# A nanobody against a PTS EIIA domain, side chain by side chain

A protein surface that mixes greasy and charged side chains poses an awkward problem. Covering hydrocarbon is generally favorable, but any polar group stripped of its water along the way needs a new partner. The PTS EIIA type-2 domain-containing protein from Companilactobacillus presented such a surface to a 119-residue nanobody, with leucine and methionine lying among charged and polar residues on helices bordered by loops.

Target sequence: MEILDLLNKNQMDFNIDAKSQIEVIRDMAQMFLKDGVITDVDKYVESVMEREKTGTTGVGEGIAIPHGKANVVKTSSIAFAKLNTPVEWDALDGKKVSMVFMLSIPGGSESKEHLRVLSLLAQSLMDDDVIDALKVAETKDDIINIFKDKEITE

Starting nanobody: QLQLQESGPGLVKPSETLSLTCTVSGGSTSDKNYGWGWIRQPPGKGLEWIGHILFIGLPFYEPSLENRVTISVDTSKNQFSLKLSSVTAADTAVYYCAREKGLDHADHRGQGTLVTVSS

This is the structural model for those sequences.
Amino acid sequence: MEILDLLNKNQMDFNIDAKSQIEVIRDMAQMFLKDGVITDVDKYVESVMEREKTGTTGVGEGIAIPHGKANVVKTSSIAFAKLNTPVEWDALDGKKVSMVFMLSIPGGSESKEHLRVLSLLAQSLMDDDVIDALKVAETKDDIINIFKDKEITE
Amino acid sequence: QLQLQESGPGLVKPSETLSLTCTVSGGSTSDKNYGWGWIRQPPGKGLEWIGHILFIGLPFYEPSLENRVTISVDTSKNQFSLKLSSVTAADTAVYYCAREKGLDHADHRGQGTLVTVSS
């Protein structure tokens, strides 16, 4: 299971106006609902916020990777959002977040593959070349191509 | 040269918390290219990945253990730790700390320390 297997153009939004962490997560959960990835926004958001209580998903350089494991999740997927206004996330480097990759995880999953994808995503998002490319990305294809280039060189 | 050294009690009573520390020398727990992890080998079985933590404090845990495991890193001491709660005899194993590049891929491992769970 690779990042590109889960990253979906239908779940990318470059114009999110939400002003708080939970509003961002809720807006991104609506993208999952629209695509049938989840069946209940409130229950999914609850699972993501429960995960946030155990430690921030703000990995630095304005990027967060919120994720939730819940029975309302039907398939694994990664949504992307670029925020119009940076939002507080209690990130590990103290910076506000302006780009969000959110991962959905089915509640009955015992597979390590989702864990591997999360770890790979977090490590990739600490790479200066990836961060620089994300900062200038303007289209959904730009996002996809960043991760295509990463897979090829690895 | 990078060295990883496990330390902690070798005997833990059932229902209590197993607690280990790994001291890193010849390298840095602040290196953003690596995860700092724990692996174990129960008697007569293969290696089992427990989890790892990235230097900034972001942990990743084996799903079957996630409700009982905590891994933390103290970059000021160049150490990371494992706590495994509510232990049973099934948690008896040789425990190794490890530096990992990518998806549960250890490139360095400590010598290991036996932890026995016994009443």

All structures and binding changes here were computed, and none was confirmed by measurement. Residues are numbered sequentially along each chain, without an antibody numbering scheme.

In the starting model, the nanobody's second binding loop, CDR2, laid L54, I56 and F60 against the target, while its H52 hydrogen-bonded to target S119. Binder residues K32, E62 and D104 formed salt bridges with target D128, K112 and R116, respectively. Each mutant was built on the running best and compared with it.

## CDR3 and the target helix

Following L103V in CDR3, the complex showed greatly improved predicted binding. Leucine had rested against target R116, whereas valine touched K112, L115 and R116. Elsewhere, binder N33 gained a backbone hydrogen bond to target Q123, and binder P63 picked up a contact with target L115 as F60 lost its own. The shorter, branched side chain may have let the loop settle more snugly against the helix. L103V was carried forward.

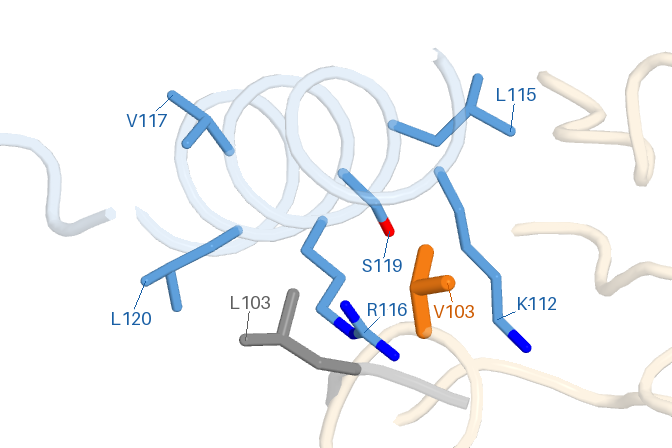
L103V, with the old side chain in gray, the new one in orange, and target K112, L115, R116, V117, S119 and L120 in blue. Here and below, any dashes link polar atoms that lie close in one sampled model; a bond that most other predictions lack is treated as absent in the text.

## CDR2 and the target loops

With I56N in place in CDR2, the binder was predicted to outperform the running best. Isoleucine had made nonpolar contacts with target V59, L92 and M126. Asparagine stayed against M126 and hydrogen-bonded to the backbone of V59, suggesting that this greasy patch also held a polar group worth satisfying. Binder V103 gained a backbone hydrogen bond to target R116, while binder K32 stopped packing against M126. The substitution was kept.

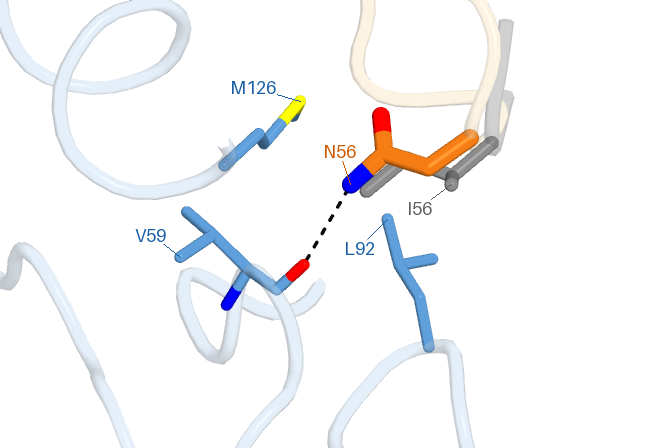
I56N beside target V59, L92 and M126.

## Across the three binding loops

Checked in silico, Y34T/D104W looked like a major downgrade. In CDR1, Y34 had only grazed target Q123, while D104 in CDR3 by now formed its salt bridge with target K112. The mutant could not be placed reliably on the target, leaving its contacts unknown. Trading a paired charge for a bulky ring was a plausible cost, but the substitutions were not tested separately. Neither was retained.

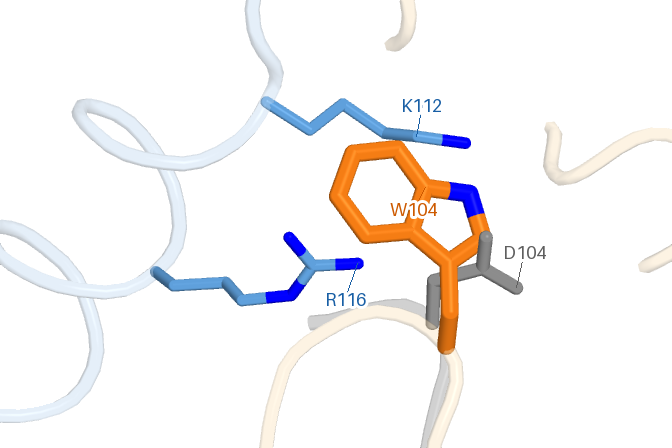
D104W laid onto the earlier design's pose, with target K112 and R116.

Next came F60Y/V103D, which sharply worsened modelled binding and was dropped. F60 in CDR2 had lain against target L118 and S119, and V103 against L115 and R116. No trustworthy bound arrangement emerged for this mutant either. Both substitutions added polarity where the binder covered a target leucine, so either might have carried a penalty for shedding water.

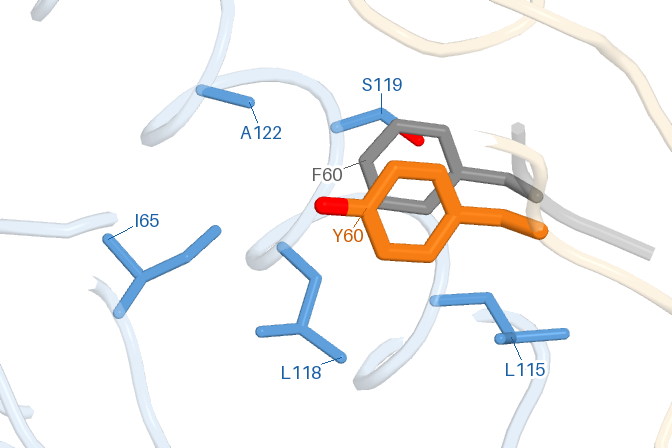
F60Y among target I65, L115, L118, S119 and A122.

The model estimated that K32R/G57A, in CDR1 and CDR2, greatly diminished binding. Arginine preserved the salt bridge to target D128 but lost lysine's hydrogen bond to the M126 backbone. Alanine pressed against target L92, which glycine had scarcely reached. The binder shifted: its F55 gained contacts with target V59 and A122, and its F60 with A122, but N33 and N56 lost their hydrogen bonds and N56 left target M126. The extra packing apparently did not repay those losses, and the pair was discarded.

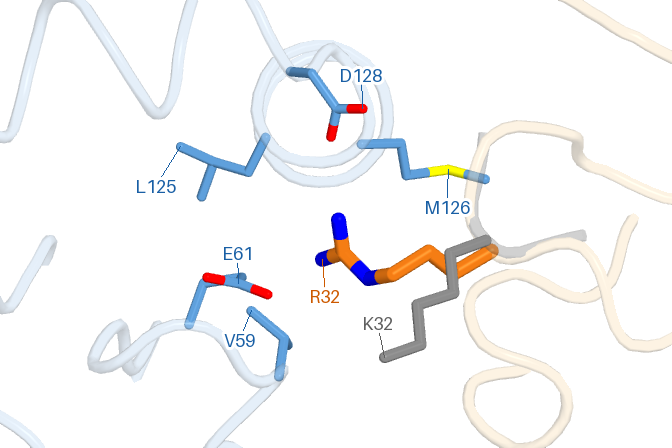
K32R, with the old binder laid onto the new pose, near target V59, E61, L125, M126 and D128.

With G35I/V103I, in CDR1 and CDR3, the complex was expected to form much less readily. I35 only brushed target S119 and Q123, where glycine had brushed Q123. I103 touched target K112, L115 and R116 but lacked the backbone hydrogen bond to R116. Binder K32 also lost its bond to the target M126 backbone, although F60 gained contact with A122. Added bulk at either position could have disturbed the fit, and neither substitution was kept.

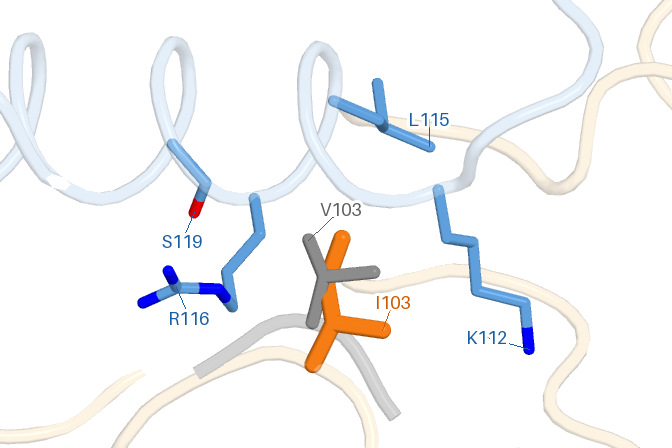
V103I against target K112, L115, R116 and S119.

## CDR2 and the rim of the interface

Following L58F/Y61L, both in CDR2, the complex showed essentially unchanged computed binding. Phenylalanine kept leucine's contacts with target V59 and L92 and added T57 and I65, while binder F60 reached target A122. Position 61 skimmed target L115 with either side chain. A broader footprint brought no clear benefit, so the running best stood.

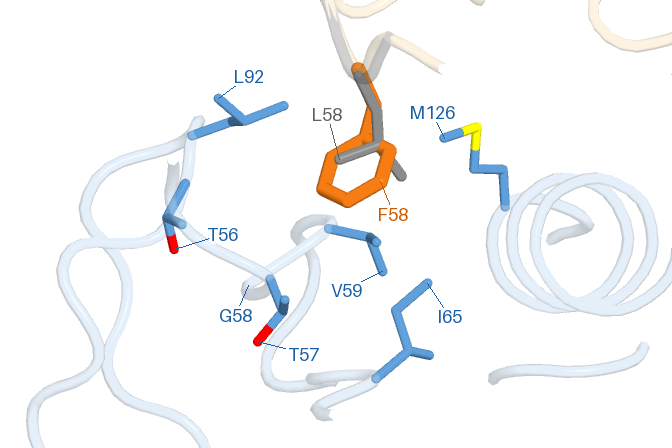
L58F with nearby target residues, including T57, V59, I65 and L92.

With F55S/H105D in place, the binder outperformed the running best in the prediction. Serine in CDR2 gave up most of phenylalanine's contact with target M126, and binder K32 regained its packing against that methionine. Position 105 in CDR3 had no lasting target contact before or after. These contacts did not clearly explain the gain, and neither substitution could be credited alone. Both were carried forward.

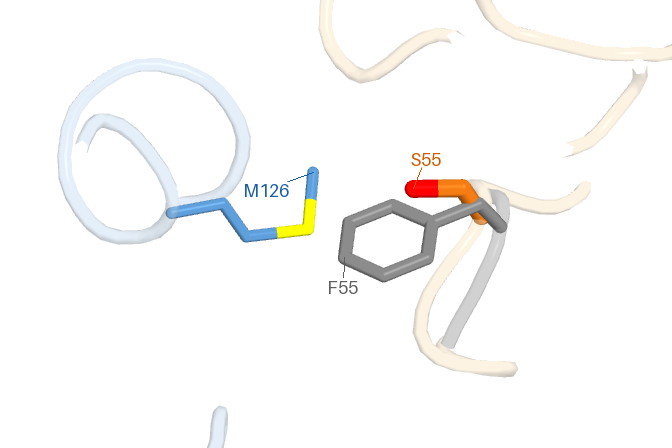
F55S next to target M126.

## CDR3 and the basic patch

Evaluated computationally, Y34R/V103Y looked like a downgrade and was set aside. R34 lost tyrosine's faint touch on target Q123, and Y103 retained valine's contacts with target L115 and R116 but not K112. Binder N33 lost its backbone hydrogen bond to Q123, and binder D104 its salt bridge to K112. Each loss lay next to a substituted position, so either change may have displaced its neighbor.

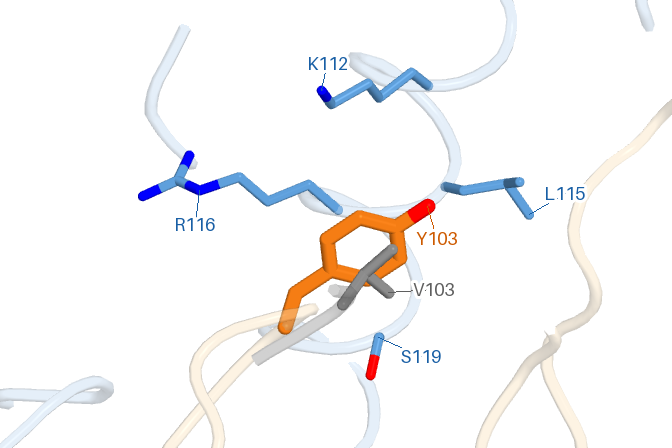
V103Y beside target K112, L115, R116 and S119.

Then came D104T, which worsened predicted binding. Threonine still touched target K112, but a neutral side chain could not reproduce aspartate's salt bridge. As a lone substitution, it gave more direct evidence that a negative charge suited this spot. D104 stayed.

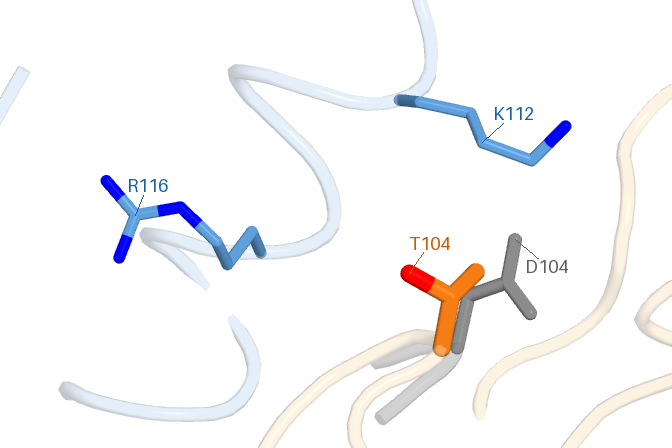
D104T with target K112 and R116.

## CDR1 and CDR2 near target Q123 and M126

The model estimated that N33K in CDR1 did not appreciably change binding. Lysine made the same backbone hydrogen bond to target Q123 as asparagine. Because that bond used the binder's main chain, the side chain probably mattered little. The running best kept N33.

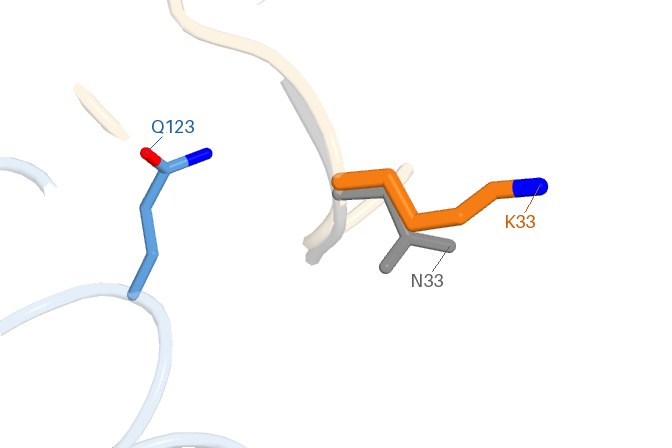
N33K beside target Q123.

After S55V in CDR2, the complex was expected to form about as readily as before. Valine sat against target M126, which serine had only grazed, suggesting that packing from this position was worth little. Serine remained.

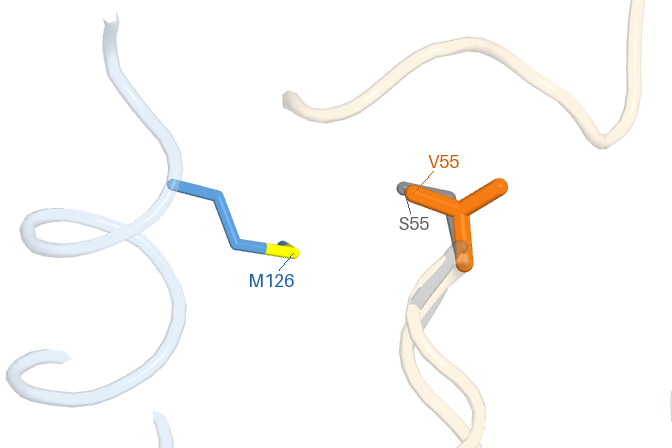
S55V near target M126.

Following G35S in CDR1, modelled binding was about the same. Serine, like glycine, made only glancing contact with target Q123. There seemed to be room for a small side chain but no reward for it, and the substitution was not adopted.

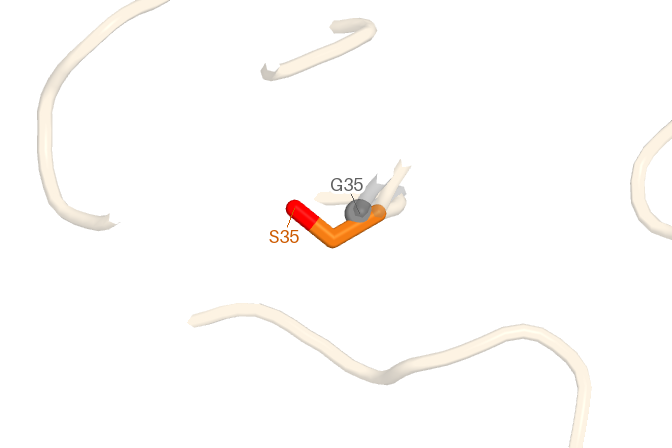
G35S, with no target residue close enough to be drawn.

## The helix face and the neighboring loop

With V103P in CDR3, the binder was predicted to underperform the running best. Proline kept contact with target L115 and R116 but exchanged K112 for S119. Its ring restricts the backbone and removes the amide hydrogen, so valine's advantage probably involved shape as well as modest size. Valine was retained.

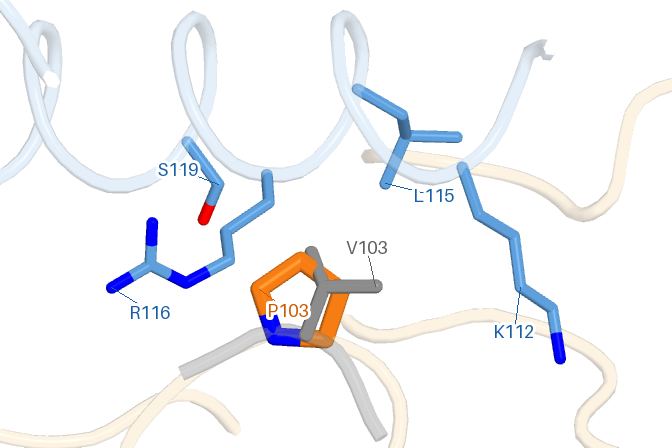
V103P against target K112, L115, R116 and S119.

Tested in silico, N56W in CDR2 looked like a step down. Tryptophan preserved the hydrogen bond to the target V59 backbone and the contact with M126, and also reached A122. However, binder L54 lost its own contacts with A122 and M126. The large ring may have crowded out a useful neighbor, and N56 stayed.

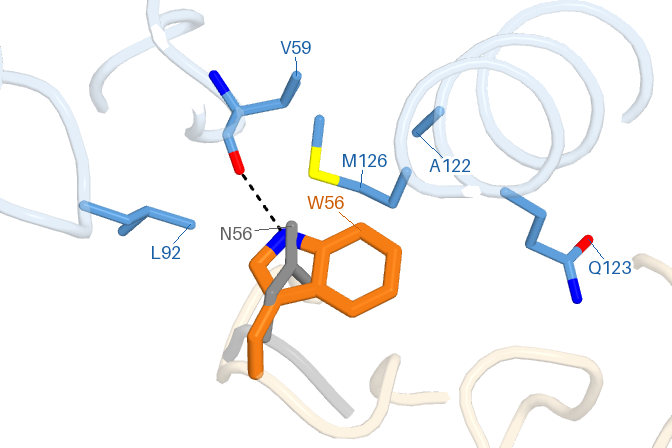
N56W among target V59, L92, A122, Q123 and M126.

## The whole interface

The best design of the series carried F55S/I56N/L103V/H105D. It was predicted to bind far better than the starting nanobody, and its interface was modelled with confidence.

Final nanobody: QLQLQESGPGLVKPSETLSLTCTVSGGSTSDKNYGWGWIRQPPGKGLEWIGHILSNGLPFYEPSLENRVTISVDTSKNQFSLKLSSVTAADTAVYYCAREKGVDDADHRGQGTLVTVSS

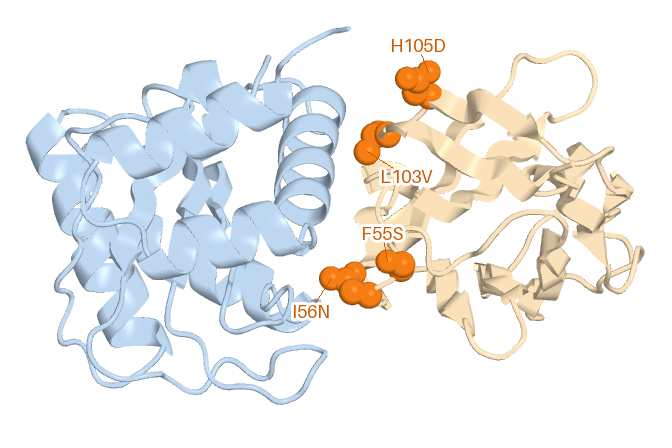
The final complex, with the target in pale blue, the binder in pale orange and the side chains that differ from the start as orange spheres.

Along the target's K112, L115 and R116, the predictions favored a compact nonpolar valine at binder position 103, with an aspartate at 104 to pair with K112. At position 56 they favored asparagine, which could bond to the target V59 backbone while leaving room for binder L54.

Binder L54, L58 and F60 supplied hydrophobic packing, joined by framework W49 and P63 near target L115. Polar links ran from binder K32 to target D128 and the M126 backbone, from the N33 backbone to Q123, from H52 to S119, and from E62 to K112. Several of these residues were never varied, so their importance rested on the modelled structure alone.

The predictions tolerated lysine at 33, serine at 35, valine at 55 and the L58F/Y61L pair. They disfavored leucine or proline at 103, isoleucine or tryptophan at 56, and loss of the charge at 104. Paired substitutions suggested, less conclusively, avoiding polarity at 60 or 103, bulk at 35 or 57, and replacement of K32 or Y34. Overall, the predictions favored well-fitting side chains that preserved hydrogen bonds and salt bridges over larger ones that merely touched more of the target.